# Mutating a minibinder against 6-carboxy-5,6,7,8-tetrahydropterin synthase

The target was bacterial 6-carboxy-5,6,7,8-tetrahydropterin synthase.

Target sequence: MFEIEVELSFSSAHYLRGYKGKCESLHGHNWRVKATVSGKELNKEGLLLDFKELKERLRNVLEELDHKNLNEISYFKKVNPTSENIAKFIFDKLKREIIKGKLKKITVWESDNSSASYYEE

Starting binder sequence: QTYDLDDPKERNEFIAKHIRRLEKLKKLVKGNPKLRRKYDREAKRFFRLHETVSKHAHKKSKKAKKYVKRLLKDMEKIVKNLEKVIKKELKQ

Predicted structure:
Amino acid sequence: MFEIEVELSFSSAHYLRGYKGKCESLHGHNWRVKATVSGKELNKEGLLLDFKELKERLRNVLEELDHKNLNEISYFKKVNPTSENIAKFIFDKLKREIIKGKLKKITVWESDNSSASYYEE
Amino acid sequence: QTYDLDDPKERNEFIAKHIRRLEKLKKLVKGNPKLRRKYDREAKRFFRLHETVSKHAHKKSKKAKKYVKRLLKDMEKIVKNLEKVIKKELKQ
């Protein structure tokens, strides 16, 4: 079983509705996003999936989030834009774009030492 | 409009306004790689400042409040300067 990973970033603001009763404050983050694709078979060049292709597809998904207030995006009007929900959003969008291998996991780093992941086996 | 940047609600409105200004500029640079690169660098600076504001905005000291106000004004300056550059370039 082979795995490949790529990492990109995006910047956005968010707040969590109902969190701790505090005045809801917009928080800015530079989010790191790691995508993991797995598979058993390589192509003739020995690649599971081209890194450039995976990065391009991930970048297109992140463009929907980048430089925005996430709470104004229609999906996040229905659910809080937590790191967990952001990871799932990216996973579901990117999964539809993967044509070889299987999208295994999305990890989103809210800070240097805090992350959330969504995965499917 | 003048914002009381010490008031959390008004601070949020100030930040949200400038994010919407960045969203408009993002649309304007679509299809222009050179302007998009400049936009991306400045937007990254904007959100790095916002991240720092987020770390300090809860602090009550006079020194911390002054620092946060400076960061917020720097964020506004980034947007204003970027708007001038992009709009001037697109007129040509």

All structures and binding effects described here were predicted by computation, and none was measured.

Mutant 1. When we introduced A16G and R48Q into the starting binder, predicted binding held steady. Binder position 16, in helix 1, only grazed target L26 as either alanine or glycine, and position 48, in helix 2, stayed just as marginal to target N30. A hydrogen bond from binder Y39 to target H67 disappeared without evident cost. The starting design remained the running best.

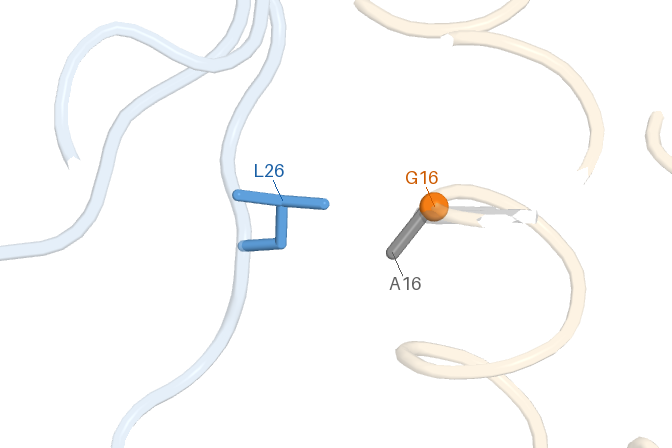
A16G beside target L26, with the old side chain in gray, the new one in orange and the target in blue. In every panel, a dashed line is a polar contact in that particular model; a bond that most other predictions lack is treated as absent in the text.

Mutant 2. Compared with the running best, the binder carrying K9Q and K26G showed a loss of predicted affinity. Binder K26, in helix 1, had formed a salt bridge with target E63 and hydrogen bonds to the backbone of E63 and D66. Glycine kept none of these, and binder Y39 also left target H67. Since position 9 made no lasting contact either way, removing K26 was the likelier cause. Neither mutation was kept.

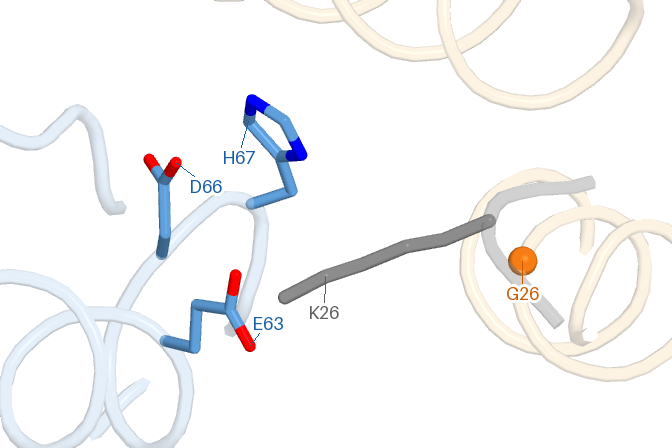
K26G with target E63, D66 and H67.

Mutant 3. Note that K44D with K91G was expected to strengthen the complex. Binder K44, in helix 2, had no stable partner, whereas aspartate hydrogen-bonded to target H67, which lost its bond to binder Y39. The new bond plausibly outweighed the nearby negative charge of target D66. Binder position 91 made no steady contact, although its contribution was not tested separately. This mutant became the running best.

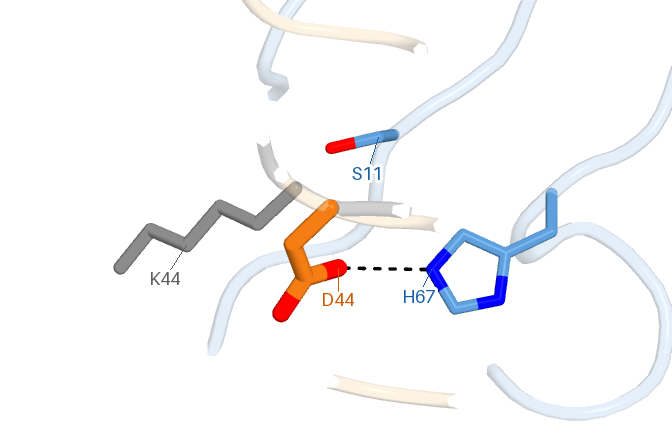
K44D with target S11 and H67.

Mutant 4. Grafting R36K and S54T onto the running best improved its modelled grip. Both helix 2 positions kept their roles: K36 paired with target E63, while T54 rested against target H27 and hydrogen-bonded to the G28 backbone. Binder E23 gained a bond to the backbone of target N69, but binder K26 and D40 came near like charges on the target. These contacts did not clearly explain the gain. Both mutations were carried forward.

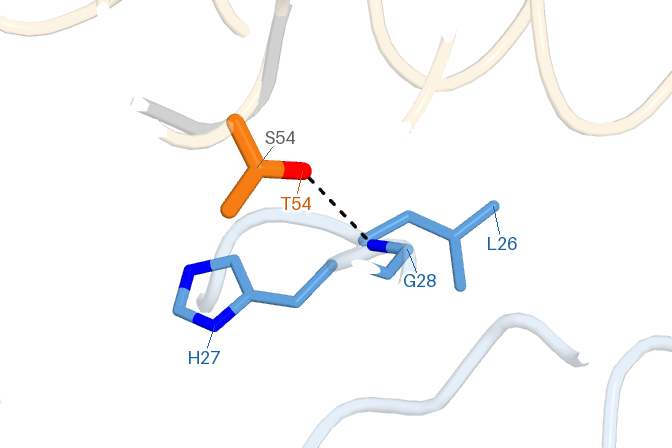
S54T with target L26, H27 and G28.

Mutant 5. When we introduced A16L and A57M, we saw about the same predicted binding. Leucine reached target L26 and N69, and methionine, at the end of helix 2, lay against target S25 and H27. The alanines had offered little or no contact, so simply touching more of the target was apparently not enough. The running best stayed as it was.

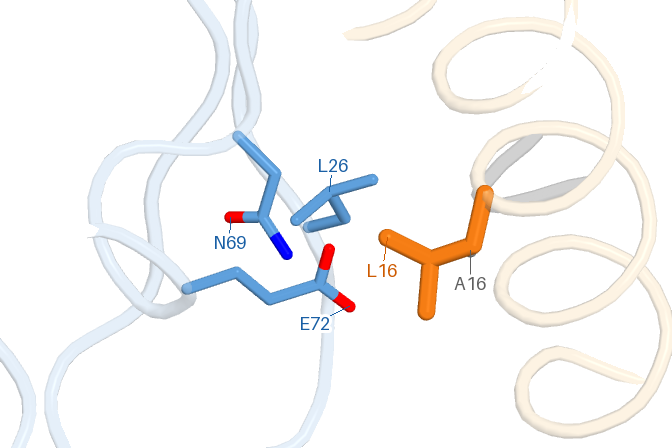
A16L with target L26, N69 and E72.

Mutant 6. Relative to the running best, the binder carrying N12D, K55R and A57M gained predicted affinity. In helix 1, D12 retained asparagine's contact with target S25 and its hydrogen bond to the L26 backbone, and added packing against L26. Binder M57 met target H27, while R55 found no partner. Elsewhere, binder R20 settled against target E72, and binder E51 bonded to the backbone of target N30. A57M had brought no gain alongside A16L, which pointed tentatively to D12. All three mutations entered the running best.

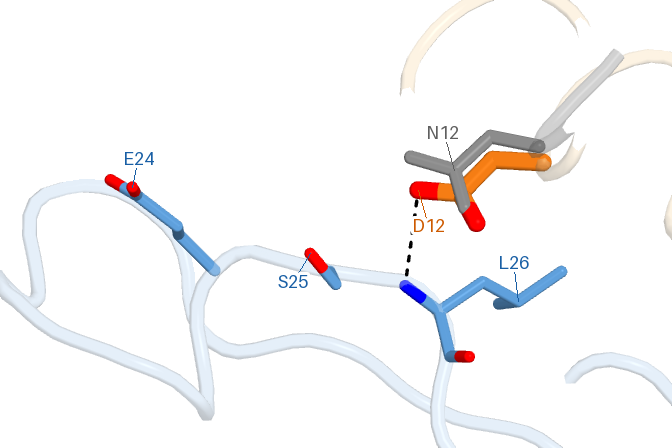
N12D with target E24, S25 and L26.

Mutant 7. D12E together with D44F was expected to weaken the complex greatly. Binder E12 still held target L26 but no longer lay against S25. Phenylalanine at 44 could not replace aspartate's hydrogen bond, and only brushed target S11 and H67. Binder H50 also lost its packing against target A13. Disturbing two separate patches may have accounted for the size of the loss, and the pair was dropped.

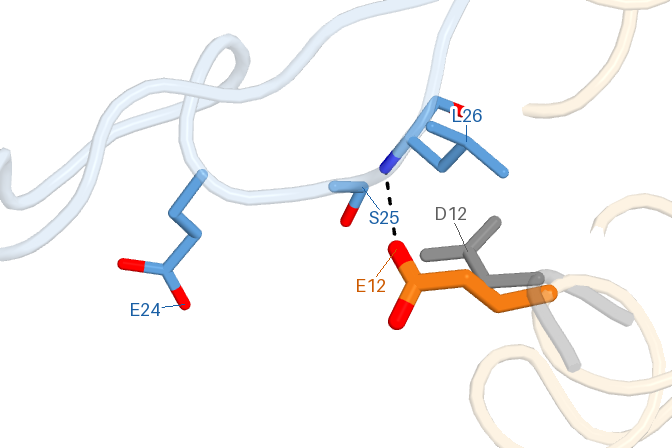
D12E with target E24, S25 and L26.

Mutant 8. Grafting D12K, T54E and M57L onto the running best sharply loosened its predicted grip. Binder K12 reversed the charge and bonded to the backbone of target E24 instead of L26. Binder E54 traded the bond to target G28 for one to H27, L57 made no steady contact, and binder R20 lost its salt bridge with target E72. The longer side chains at 12 and 54 seemed poorly matched to backbone groups that short ones had reached. None was retained.

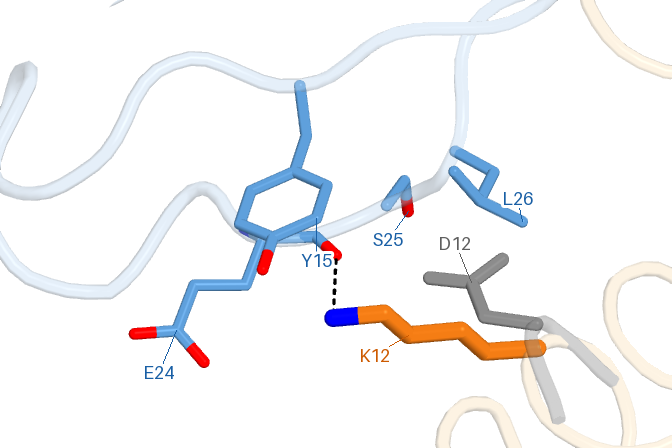
D12K with target Y15, E24, S25 and L26.

Mutant 9. When we introduced D44K, F47Y and H50L, all in helix 2, predicted binding became much looser. Restoring lysine at 44 removed that position's bond to target H67. Binder H50 had spanned target A13, L26, H27 and G28, but leucine reached only G28. Tyrosine preserved the packing of binder F47 against target S11, S12 and H67, even adding a bond to the H67 backbone. The blame could not be divided among the three, and all were discarded.

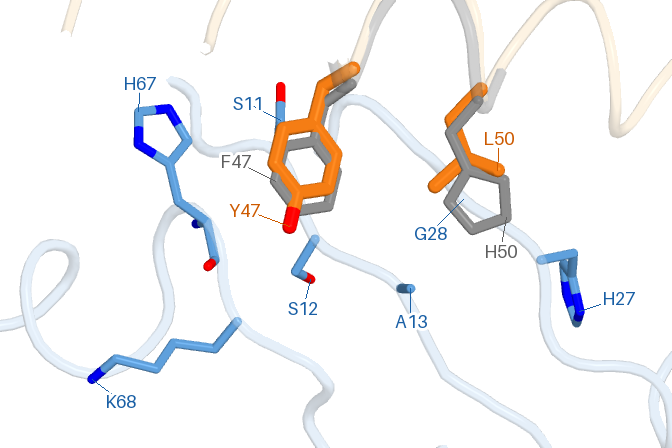
F47Y and H50L with target S11, S12, A13, H27, G28 and H67.

Mutant 10. Compared with the running best, the binder carrying L28M, H50F and M57Q showed essentially unchanged predicted affinity. Binder F50 lost histidine's hydrogen bond to the backbone of target L26 but covered the same four residues, suggesting that a flat ring mattered here. Binder Q57 left target H27 and bonded to that same L26 backbone, possibly compensating. Binder position 28 stayed out of the interface. The running best was not replaced.

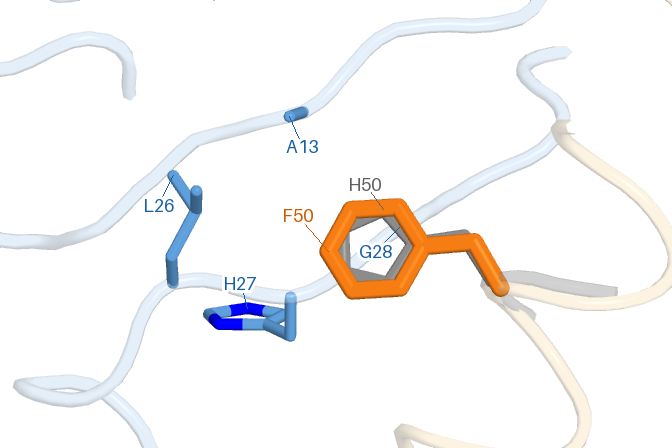
H50F with target A13, L26, H27 and G28.

Mutant 11. Note that R20K with F47W was expected to weaken the complex substantially. Binder K20 kept the salt bridge with target E72 but lost arginine's packing. Tryptophan added target A13 to the contacts at 47, yet binder K26 lost both backbone bonds to target E63 and D66, and binder I19 parted from target N69. The larger ring may have shifted how helix 1 sat on the target. Both mutations were left behind.

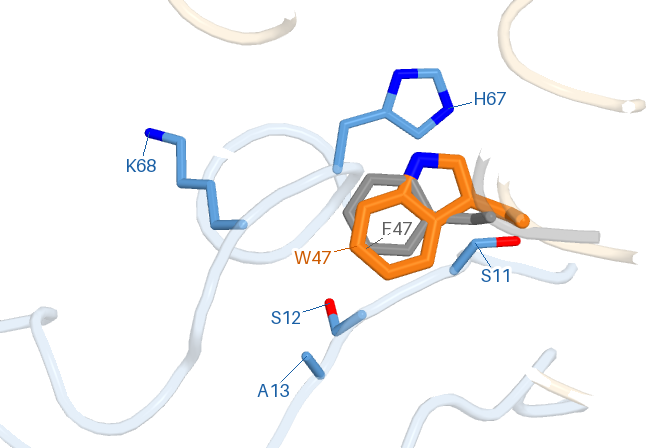
F47W with target S11, S12, A13, H67 and K68.

Mutant 12. Adding R11Y and F47A to the running best greatly loosened its computed grip. The mutant could not be placed reliably on the target, so its contacts were unknown. Binder R11, in helix 1, had only skimmed target S25, whereas F47 had covered target S11, S12 and H67. Losing that ring was therefore the more plausible cause. The running best stood.

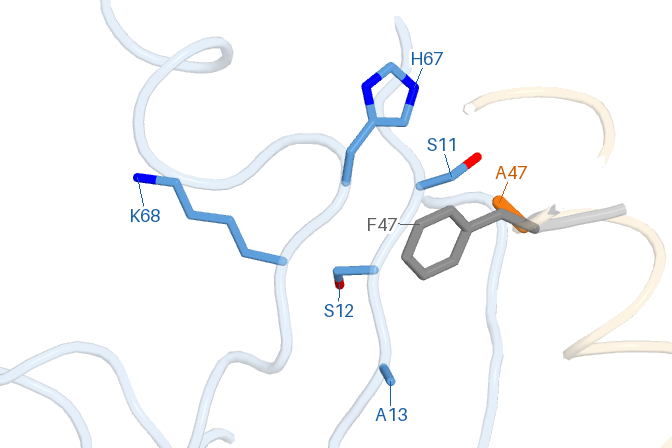
F47A laid onto the earlier design's pose, with target S11, S12, A13, H67 and K68.

Mutant 13. When we introduced I15Y and A16M into helix 1, we saw far weaker predicted binding. The new tyrosine still leaned on target L26, while methionine merely grazed L26, N69 and the target's own Y15. Binder R20, H50 and M57 lost packing against target E72, A13 and H27, respectively. Because leucine had been tolerated at 16, the bulky tyrosine seemed the likelier source of disruption. Neither mutation was adopted.

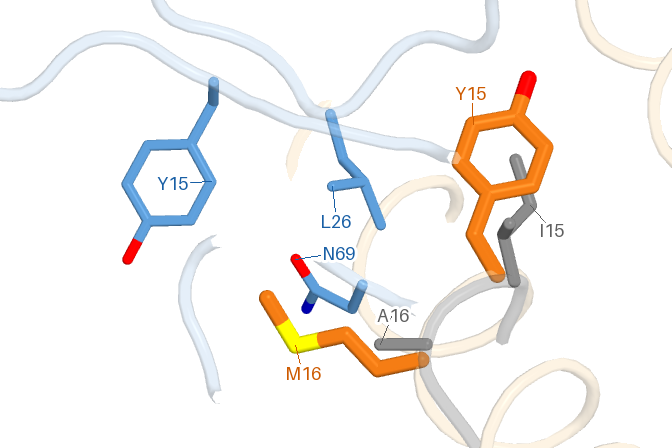
Binder mutations A16M and I15Y with target Y15, L26 and N69.

Mutant 14. Against the running best, the binder carrying R11K, F47R and E51D showed a large loss of predicted affinity. No trustworthy bound arrangement emerged, leaving only the old contacts as clues. Arginine put a charge where binder F47 had supplied a nonpolar ring. Aspartate shortened binder E51, which had reached from helix 2 to target H29 and N30. Either could have mattered more than the peripheral R11K, and all three were rejected.

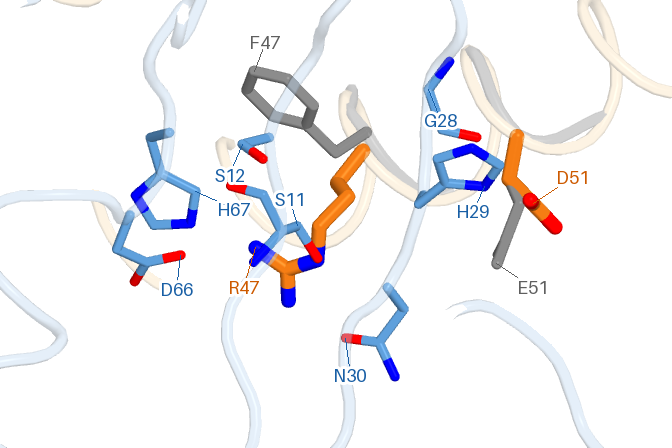
F47R and E51D laid onto the earlier design's pose, with target S11, S12, H29, N30 and H67.

Mutant 15. D12E combined with E51Q was expected to weaken the complex. This time binder E12 preserved aspartate's contacts and added a hydrogen bond to target S25. However, binder Q51 lay along target G28, H29 and N30 without the N30 backbone bond, and binder H50 lost both its bond and its packing to target L26. Those losses presumably outweighed the additions, and the pair was not kept.

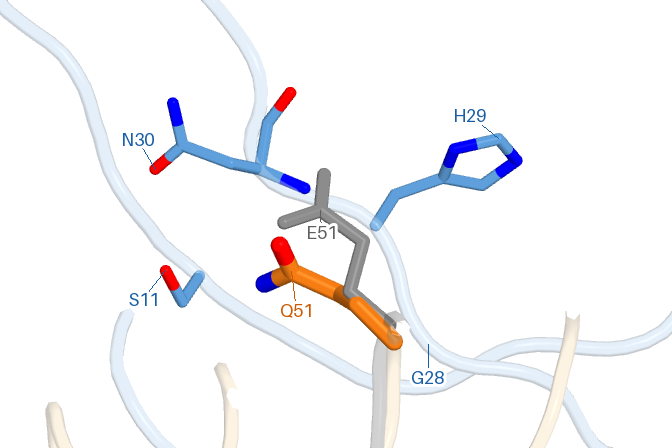
E51Q with target S11, G28, H29 and N30.

Mutant 16. Grafting R11L and F47L onto the running best severely loosened its predicted grip, and the binder's placement was again too uncertain to read. Leucine is hydrophobic but lacks the broad, flat face that binder F47 had presented to target S11, S12 and H67. Shape thus appeared important, although all three mutants without a reliable placement had also changed binder R11. The running best was unchanged.

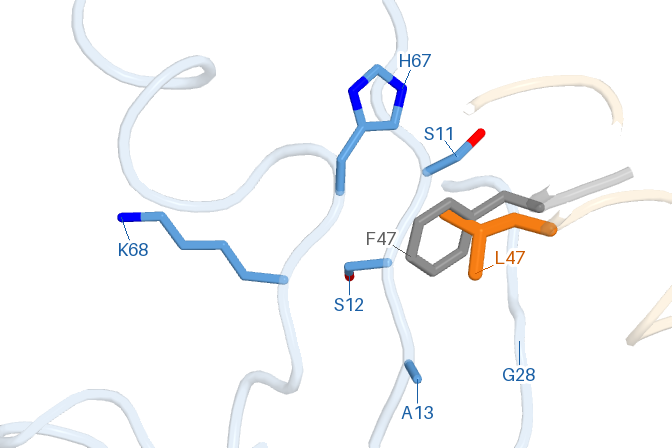
F47L with target S11, S12, A13, G28, H67 and K68.

Mutant 17. When we introduced Y39P and T54F, modelled binding became far looser. Proline removed the contact of binder Y39 with target H67 and may have distorted helix 2. Phenylalanine at 54 touched target K22 and H27 but had no hydroxyl to bond to the G28 backbone. Binder K26 also moved to target H67, giving up its bonds to E63 and D66. Both mutations were set aside.

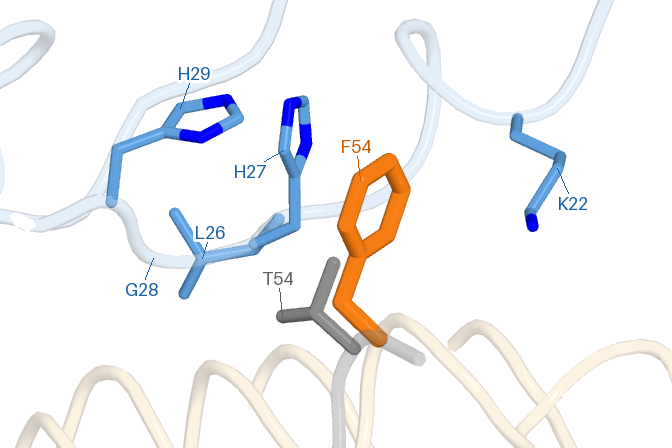
T54F with target K22, L26, H27, G28 and H29.

Mutant 18. Compared with the running best, the binder carrying I15V, I19F and H50L showed much lower predicted affinity. Valine scarcely reached target L26, and binder D12 lost hold of that residue too. Binder F19 added target A13 to isoleucine's contacts with K68 and N69, while binder L50 again met only target G28. The combined retreat from target L26 offered a likely explanation. Nothing was carried forward.

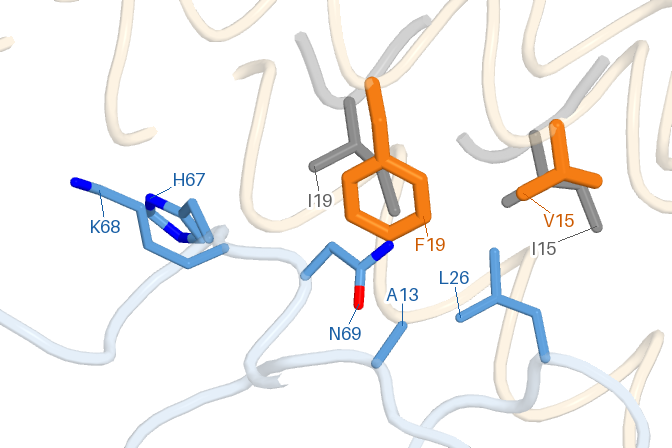
I19F and I15V with target A13, L26, H67, K68 and N69.

Mutant 19. Note that I15L with M57L was expected to leave the complex about as stable as before. Both leucines made only glancing contacts, L15 with target L26 and L57 with target S25, L26 and H27. Binder E51 also lost its bond to the backbone of target N30. Neither that bond nor close packing at 15 and 57 therefore seemed essential. The running best was retained.

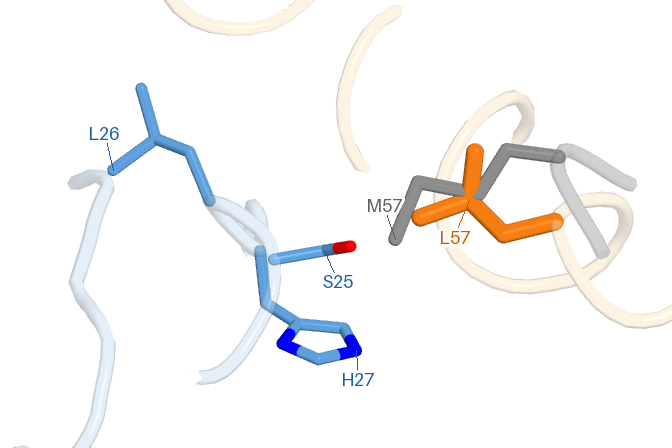
M57L with target S25, L26 and H27.

The best design overall was mutant 6, which carried N12D, R36K, K44D, S54T, K55R, A57M and K91G. It was predicted to bind far better than the starting design, with a confidently modelled interface.

Final binder sequence: QTYDLDDPKERDEFIAKHIRRLEKLKKLVKGNPKLKRKYDREADRFFRLHETVTRHMHKKSKKAKKYVKRLLKDMEKIVKNLEKVIKKELGQ

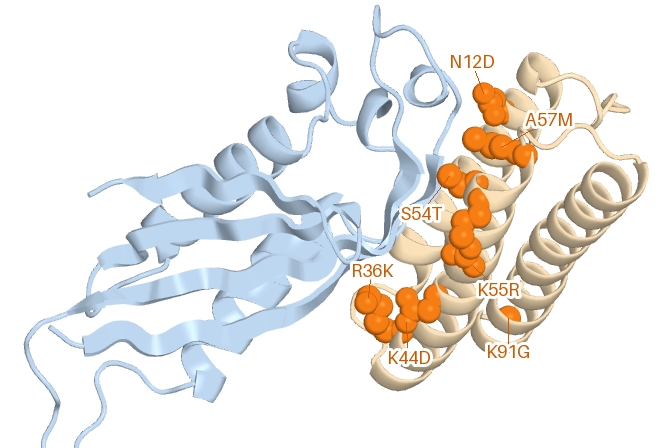
The whole final complex, with the target in pale blue, the binder in pale orange and the side chains that differ from the start as orange spheres.

For this target, the predictions favored two rings on binder helix 2: phenylalanine at 47, against target S11, S12 and H67, and histidine or phenylalanine at 50, across target A13 and L26 to G28. Around them, they favored short hydrogen-bonding side chains, with binder D12 reaching the backbone of target L26, binder T54 the backbone of target G28, and binder D44 reaching target H67. Positive charges at binder 26 and 36 complemented target E63, as binder R20 did target E72, while binder I19 and Y39 supplied packing along the target loop from H67 to N69. Position 57 was comparatively permissive.

The predictions disfavored every mutant that replaced binder F47, even with another aromatic residue. They also went against mutants with leucine at 50, longer side chains at 12 or 54, loss of D44, glycine at 26, tyrosine at 15 or proline at 39. Because mutations always came in groups, each of these preferences remained an inference.